Mutating a minibinder against a ketosteroid isomerase homolog

The target was a ketosteroid isomerase homolog from Geodermatophilaceae.

Target sequence: MDGNEYGVRAALEAWAQAVRQADVDAVLALHSDDVVLFDVPPPMTITGTEGYLAQWRLFWDAQGEGLFDVSDLTVVAGDDVAFAHGLLRIGAAGTEGFQVRLTVGLRRDGERWLVTHEHHSVPAG

Starting binder sequence: MSEEDREEVRRLLREVGRAARGLTNPSIYGKLFERIAVAAILFFRGGEEYDRLLEARLEEIERLLKKVPKEEREYIEAVERLVRKMREVLSR

Computed backbone of the complex, before any changes:
Amino acid sequence: MDGNEYGVRAALEAWAQAVRQADVDAVLALHSDDVVLFDVPPPMTITGTEGYLAQWRLFWDAQGEGLFDVSDLTVVAGDDVAFAHGLLRIGAAGTEGFQVRLTVGLRRDGERWLVTHEHHSVPAG
Amino acid sequence: MSEEDREEVRRLLREVGRAARGLTNPSIYGKLFERIAVAAILFFRGGEEYDRLLEARLEEIERLLKKVPKEEREYIEAVERLVRKMREVLSR
Repeated sequence: MDGNEYGVRAALEAWAQAVRQADVDAVLALHSDDVVLFDVPPPMTITGTEGYLAQWRLFWDAQGEGLFDVSDLTVVAGDDVAFAHGLLRIGAAGTEGFQVRLTVGLRRDGERWLVTHEHHSVPAG
Repeated sequence: MSEEDREEVRRLLREVGRAARGLTNPSIYGKLFERIAVAAILFFRGGEEYDRLLEARLEEIERLLKKVPKEEREYIEAVERLVRKMREVLSR
């Protein structure tokens, strides 16, 4: 695994851990100021860290402490930009949860990788 | 919608999550979880633009709940309380 791919995987695992712990500062530190989120619930598009955090606060109200696991992750990393896709498992701890599709775009910021686009989806129907 | 309504719905959502841990057949969880989470977000955002969508989600939750084995009483009752409260607020 090359160093760029390793860095992206590490950032996404750190993000998942921050979400599981409802650690607001850690979640925001892994995203760019201009992040764009496409999420399953409305609204159609969320831009910026304030809106991104608001959506997570609603999610945490809806789920509480629980599952937030990334699996089947494919990473394509260049020197300055990357993308990745896989599956998220969400739901209350102790349940089988529910799977959502995850796609992210990332930008390098110094020695860190920041998520600049994040897309959560479920199949229609 | 009042802050009191929001806090009551948060409490009811936590009760649903706790009850879900007691399910003897956890495979019924996934579809209901997704519908409930979306309903909660629609409820908390509020407003006319989301009310019709929320009503549709609540109807679907009610239909799915009928497929849950009646032995899962604690979970069924928790979801029913949540739906009832959301419908109460919507009806104002």

All structures and binding outcomes here were predicted by computation, not measured.

1. The binder mutation Tyr29→Gln was evaluated against the starting design, the current lead, and its predicted effect on binding was unfavorable. From helix 2, the tyrosine had lain against target Gly91, Thr95 and Gly97 and hydrogen-bonded to the backbone of Ala92. Glutamine only grazed target Thr95 and Glu96, suggesting that a broad ring suited this glycine-rich surface better than a flexible amide.

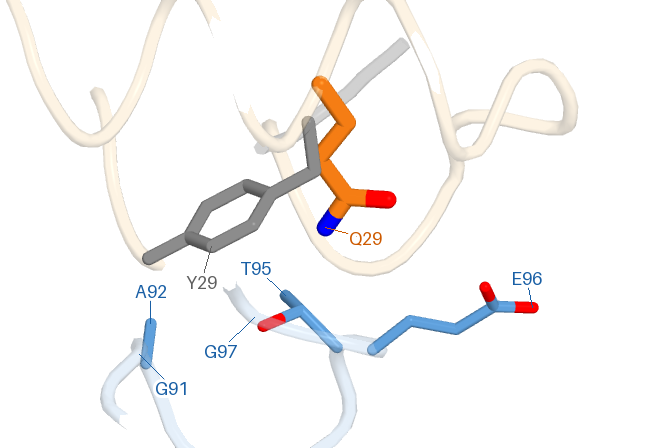
Tyr29→Gln beside target Gly91, Ala92, Thr95, Glu96 and Gly97, with the old side chain gray, the new one orange and target residues blue. In every panel, a dashed line is a polar contact in that particular model; only those that persist from model to model count as bonds in the text.

2. The Phe44→Leu mutant's affinity was estimated to be close to that of the current lead. This helix 2 position exchanged contact with target Leu58 for Asp61, while binder Leu53 gained packing against target Pro42. The gains and the loss may have balanced, and the mutant was not adopted.

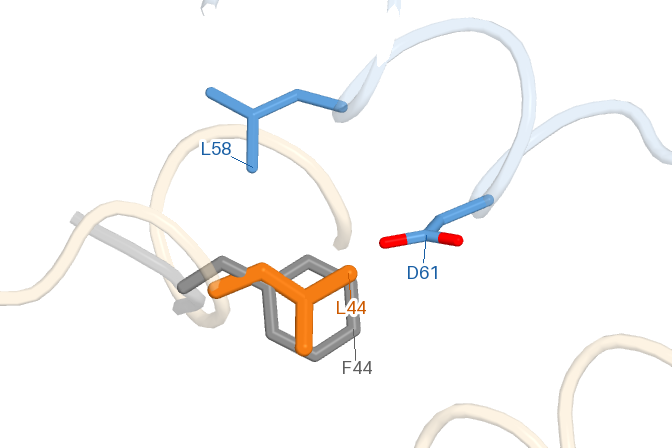
Phe44→Leu with target Leu58 and Asp61.

3. Predicted affinity following Glu34→Gln turned out lower. The helix 2 glutamate had rested on target Phe98, and glutamine kept that contact while also reaching Val122. The contacts did not explain the decline, although losing the negative charge may have mattered.

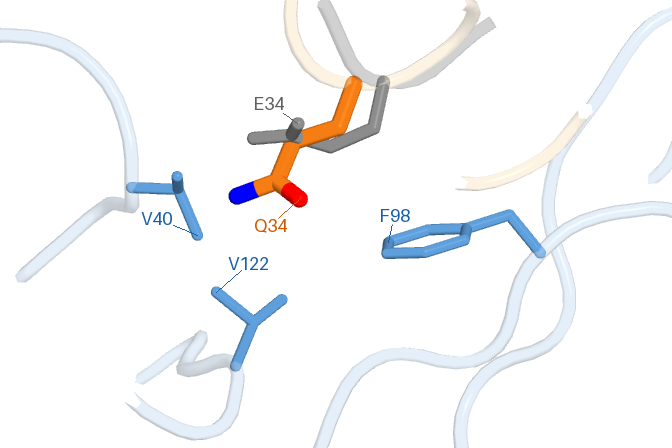
Glu34→Gln with target Val40, Phe98 and Val122.

4. The Ile41→Val/Arg45→Tyr mutant was built from the current lead and was predicted to be much the weaker binder. In helix 2, Ile41 had packed against target Pro41 and Leu58. Binder Arg45 had hydrogen-bonded to target Gln55 and the Pro42 backbone while lying along Pro43 and Leu58. The mutant could not be placed reliably on the target. Valine's shorter reach and the loss of arginine's hydrogen-bond donors were both plausible causes.

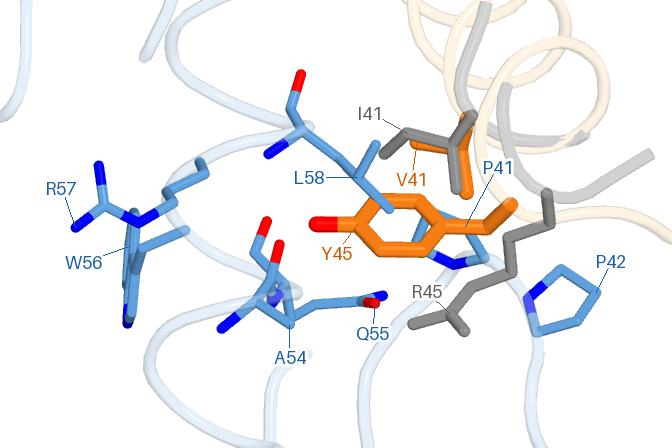
Ile41→Val/Arg45→Tyr overlaid on the earlier design's pose, with target residues including Pro41, Pro42, Gln55 and Leu58.

5. Judged against the current lead, Ile41→Phe/Tyr50→Met greatly diminished predicted binding. Binder Ile41 had met target Pro41 and Leu58, and Tyr50, in a binder loop, had rested on target Pro42. No dependable model of the new complex emerged. Aromatic rings often pack well against proline, so removing the tyrosine may have hurt, but so may crowding by the new phenylalanine.

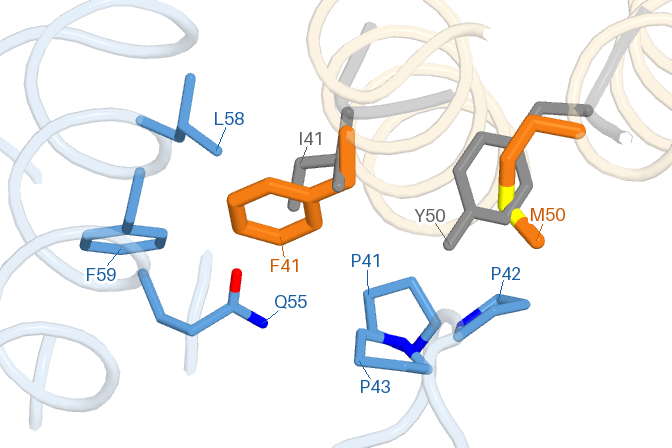
Ile41→Phe/Tyr50→Met with target Pro41, Pro42, Pro43, Gln55, Leu58 and Phe59.

6. Tyr29→Gln/Gly30→Tyr was assessed for its effect on binding, and the prediction was strongly unfavorable. Gly30, in helix 2, had only brushed target Gly97 and Phe98, and the mutant's position on the target was uncertain. Since Tyr29→Gln alone had cost less, adding a bulky neighbor probably compounded the damage.

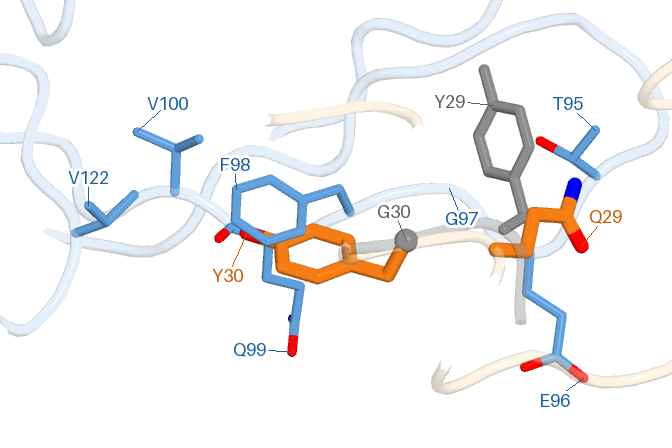
Tyr29→Gln/Gly30→Tyr overlaid on the earlier design's pose, with target residues including Thr95, Glu96, Gly97 and Phe98.

7. The affinity of the Gly30→Tyr/Phe33→Leu mutant was estimated to be lower than the current lead's. Phe33, in helix 2, had spanned target Gln63, Ile90, Gly91 and Phe98, whereas both new side chains packed only against Phe98. Binder Tyr29 also lost its hydrogen bond to target Ala92 and its packing with Thr95 and Gly97. The pair apparently disturbed the fit of a neighbor, though neither mutation could be singled out.

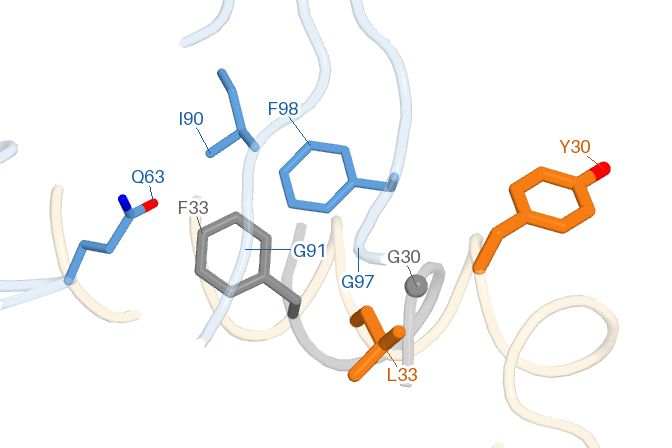
Gly30→Tyr/Phe33→Leu with target Gln63, Ile90, Gly91, Gly97 and Phe98.

8. Computed affinity after Arg45→Asn came out far lower, and the model gave no trustworthy bound arrangement. Here the arginine alone had been replaced. Asparagine can also donate hydrogen bonds, but it was probably too short to bridge target Gln55 and the Pro42 backbone while covering Leu58.

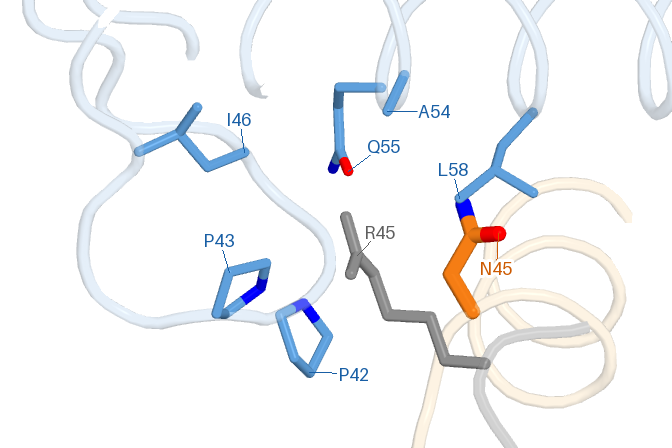
Arg45→Asn overlaid on the earlier design's pose, with target residues including Pro42, Pro43, Gln55 and Leu58.

9. Made from the current lead, the Gly30→Ile mutant was predicted to bind far more weakly. Glycine's light touch on target Gly97 and Phe98 gave way to a complex too uncertain to interpret. Having no side chain may have let the helix approach closely, so a residue with little contact was not necessarily free to change.

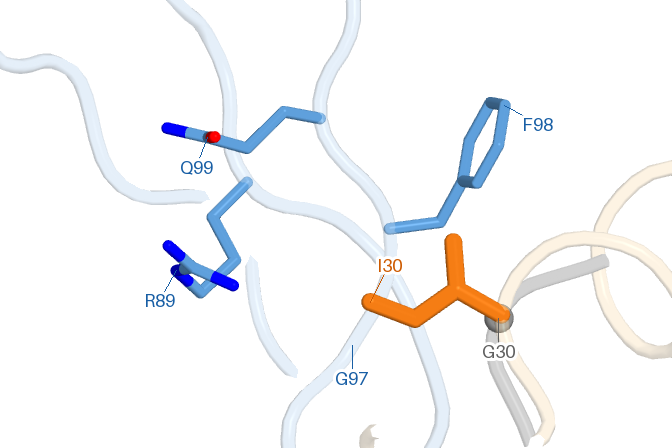
Gly30→Ile overlaid on the earlier design's pose, with target Arg89, Gly97, Phe98 and Gln99.

10. Compared with the current lead, Glu34→Gln/Arg45→Asp conferred much poorer predicted binding. No reliable new contacts could be assigned. Glu34→Gln had already been unfavorable alone, and aspartate lacked both the reach and the donor groups that arginine had offered target Pro42 and Gln55, which probably deepened the loss.

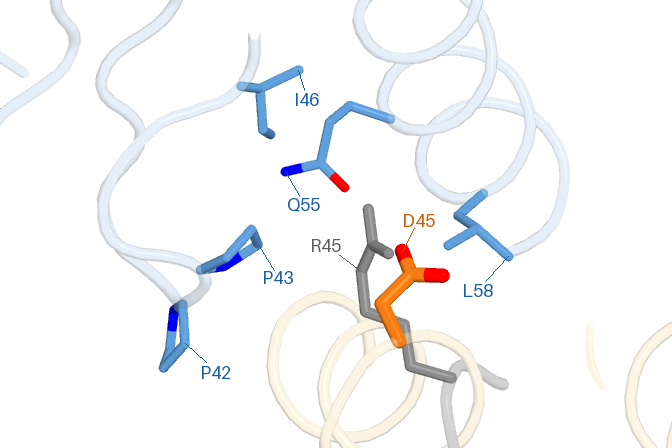
Arg45→Asp with target Pro42, Pro43, Ile46, Gln55 and Leu58.

11. Pro26→His/Glu34→Tyr was evaluated, and the computed effect on binding was highly unfavorable. Pro26, in helix 2, had leaned on target Glu96, but histidine found no lasting partner. The new tyrosine extended position 34's packing from target Phe98 to Val40 and Val122, while binder Tyr29 lost its hold on target Ala92, Thr95 and Gly97. The extra packing apparently could not offset the losses along that stretch.

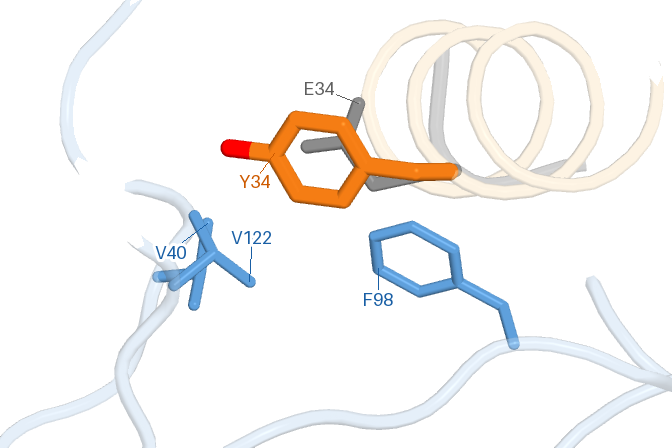
Glu34→Tyr with target Val40, Phe98 and Val122.

12. The Leu13→Phe/Glu34→Ser mutant's estimated affinity fell far below that of the current lead. Leu13, in helix 1, had sat against target Ala62, and binder Glu34 against target Phe98. With no credible placement of the mutant, crowding by phenylalanine could not be distinguished from packing lost with the short serine.

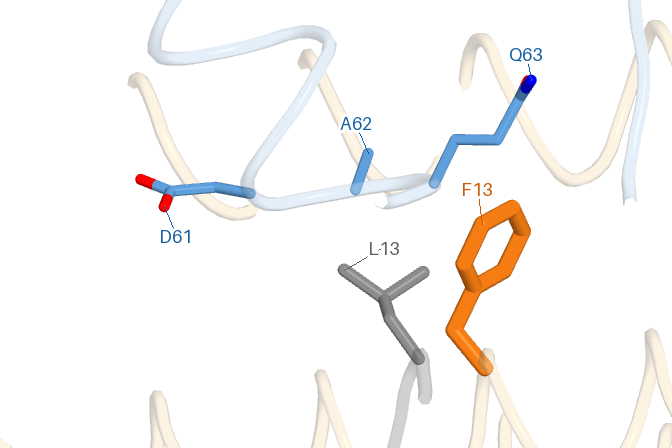
Leu13→Phe with target Asp61, Ala62 and Gln63.

13. Modeled affinity following Tyr29→Phe/Glu34→Met turned out much lower. Without its hydroxyl, the ring at position 29 made no hydrogen bond to target Ala92 and kept only Gly97 as a partner. Methionine met target Phe98 and Val122, while binder Pro26 lost target Glu96. The hydroxyl may have anchored the ring, but the simultaneous loss of charge at position 34 left the cause open.

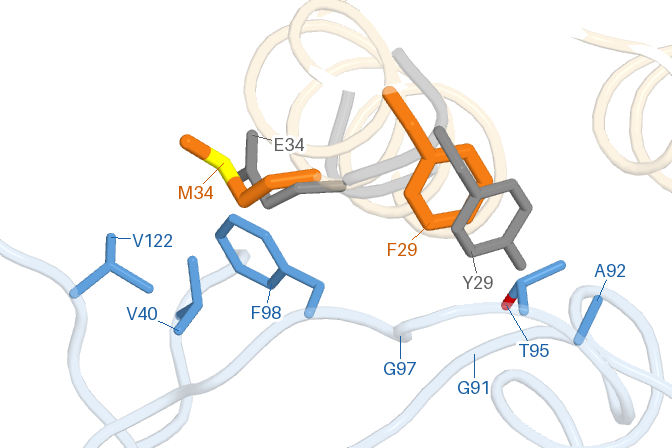
Tyr29→Phe/Glu34→Met with target residues including Ala92, Thr95, Gly97, Phe98 and Val122.

14. The Arg21→Phe/Pro26→His mutant, derived from the current lead, was expected to be by far the weaker binder. Arg21, in a binder loop, had skimmed target Glu65, Ala93 and Thr95, and binder Pro26 had met target Glu96. The new binding geometry was unresolved. Both mutants containing His26 had now fared badly, but neither isolated it.

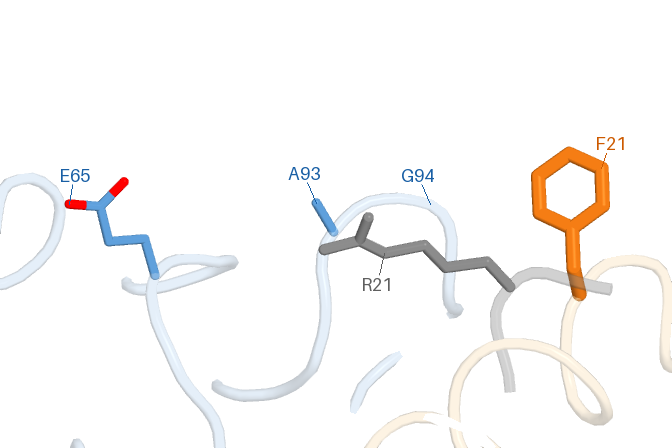
Arg21→Phe with target Glu65, Ala93 and Gly94.

15. Judged against the current lead, Gly17→Asp/Phe44→Leu improved predicted binding, and both mutations were carried forward. In helix 1, aspartate packed against target Ala92, which glycine had scarcely reached, while position 44 shifted from target Leu58 to Asp61 and Ala62. Binder Lys31 gained a hydrogen bond to the backbone of target Gly125 and binder Leu53 met target Pro42, although binder Phe33 lost target Gln63. Because Phe44→Leu alone had been neutral, the gain probably came from Asp17 or from the combination.

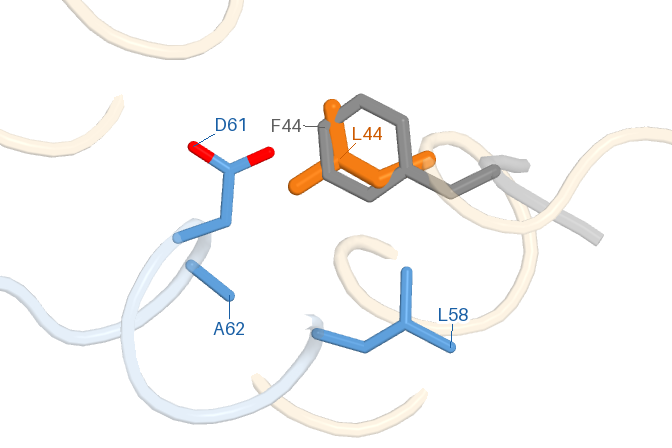
Phe44→Leu with target Leu58, Asp61 and Ala62.

16. Asp17→Glu/Phe33→Met was evaluated for its effect on binding, and the prediction was favorable, making this mutant the current lead. Glutamate kept the contact with target Ala92. Methionine retained target Phe98 but exchanged Ile90 and Gly91 for Thr95 and Gly97. Binder Arg35 gained a hydrogen bond to the target Gly125 backbone and binder Val38 met target Pro41, while binder Arg21 lost its bond to the target Ala93 backbone. The more flexible side chains may together have let the helices settle differently.

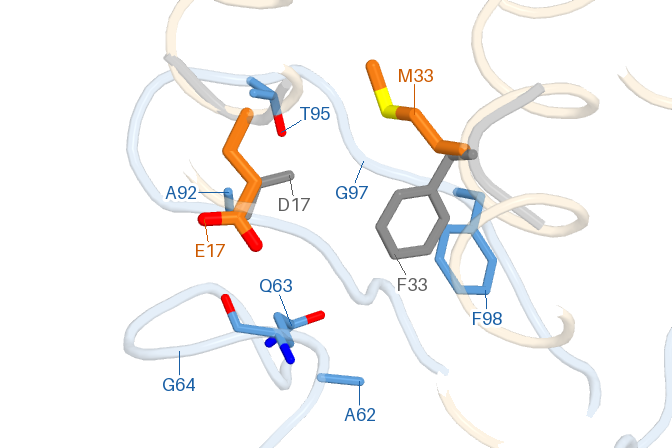
Asp17→Glu/Phe33→Met with target residues including Gly64, Ala92, Thr95, Gly97 and Phe98.

17. The Ala37→Leu mutant's affinity was estimated to be higher than the current lead's, and the mutation was kept. Alanine, in helix 2, had touched only target Phe98, whereas leucine also reached Phe59 and Ala62. The larger side chain probably filled hydrophobic space between the target's helix and strand without giving up the existing contact.

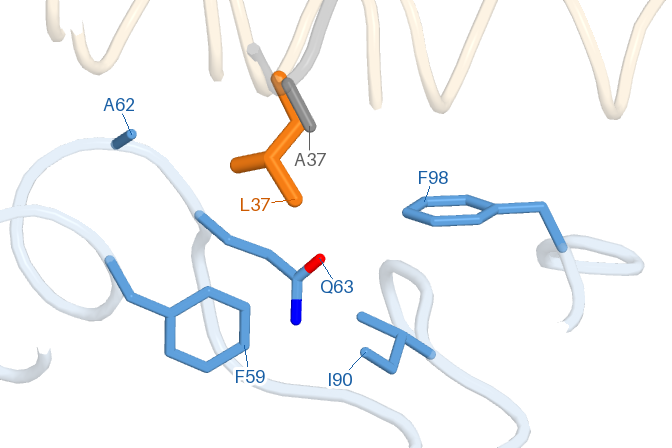
Ala37→Leu with target Phe59, Ala62, Gln63, Ile90 and Phe98.

18. Predicted affinity following Leu13→Glu came out lower, so the current lead stood. Leucine had packed against target Ala62, but glutamate made only glancing contact with Ala62, Gln63 and Gly64. Binder Arg14 gained a hydrogen bond to the target Asp61 backbone, and binder Leu37 reached target Gln63. These gains apparently did not repay the loss of nonpolar packing and the cost of bringing a charge to that spot.

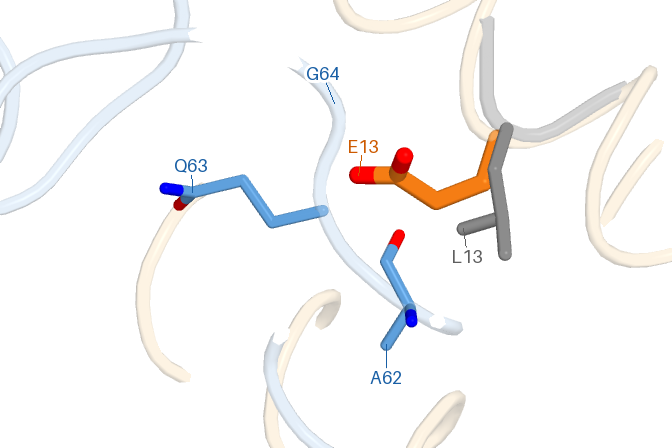
Leu13→Glu with target Ala62, Gln63 and Gly64.

The best design overall was mutant 17, which differed from the start by Gly17→Glu/Phe33→Met/Ala37→Leu/Phe44→Leu. Its predicted binding was far better than the starting design's, and its interface was modeled with confidence.

Final binder sequence: MSEEDREEVRRLLREVERAARGLTNPSIYGKLMERILVAAILFLRGGEEYDRLLEARLEEIERLLKKVPKEEREYIEAVERLVRKMREVLSR

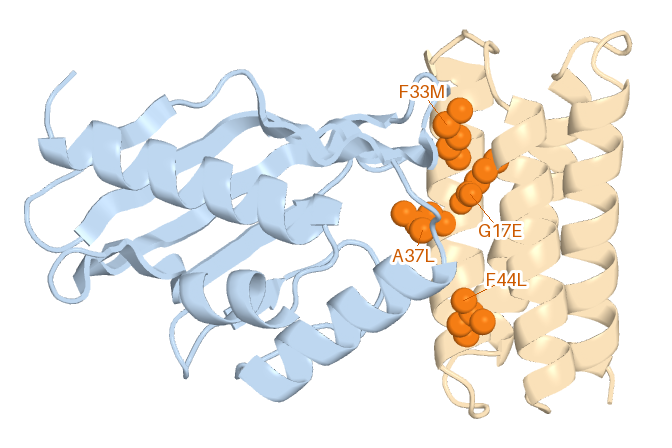
The whole final complex, with the target pale blue, the binder pale orange and side chains that differ from the start as orange spheres.

The predictions favored a largely nonpolar face on binder helix 2. Met33 and Leu37 covered target Phe98, with the leucine extending to Phe59 and Ala62. Binder Val38, Ile41 and Leu42, joined by Tyr50 and Leu53, covered target Pro41 and Pro42. Binder position 44 accepted phenylalanine or leucine, whereas position 45 favored arginine, long enough to hydrogen-bond to both target Gln55 and the Pro42 backbone. Glutamate remained the preferred residue at binder position 34, for reasons the contacts did not reveal.

Around this face, the favored design kept a nonpolar Leu13 against target Ala62 and a salt bridge from binder Arg10 to target Asp61. Long polar binder side chains reached the target's backbone: Arg14 to Ala62, Glu17 to Gly64, and Lys31 and Arg35 to Gly125.

The predictions argued against shortening binder Arg45, adding bulk at Gly30, neutralizing Glu34 or putting an acid in place of Leu13. They also favored keeping binder Tyr29, although it was tested only in the starting design and was not among the final design's main contacts. Replacements of binder Arg21, Pro26, Ile41 and Tyr50 fared badly but were tried only in pairs, so the case for preserving each was less certain.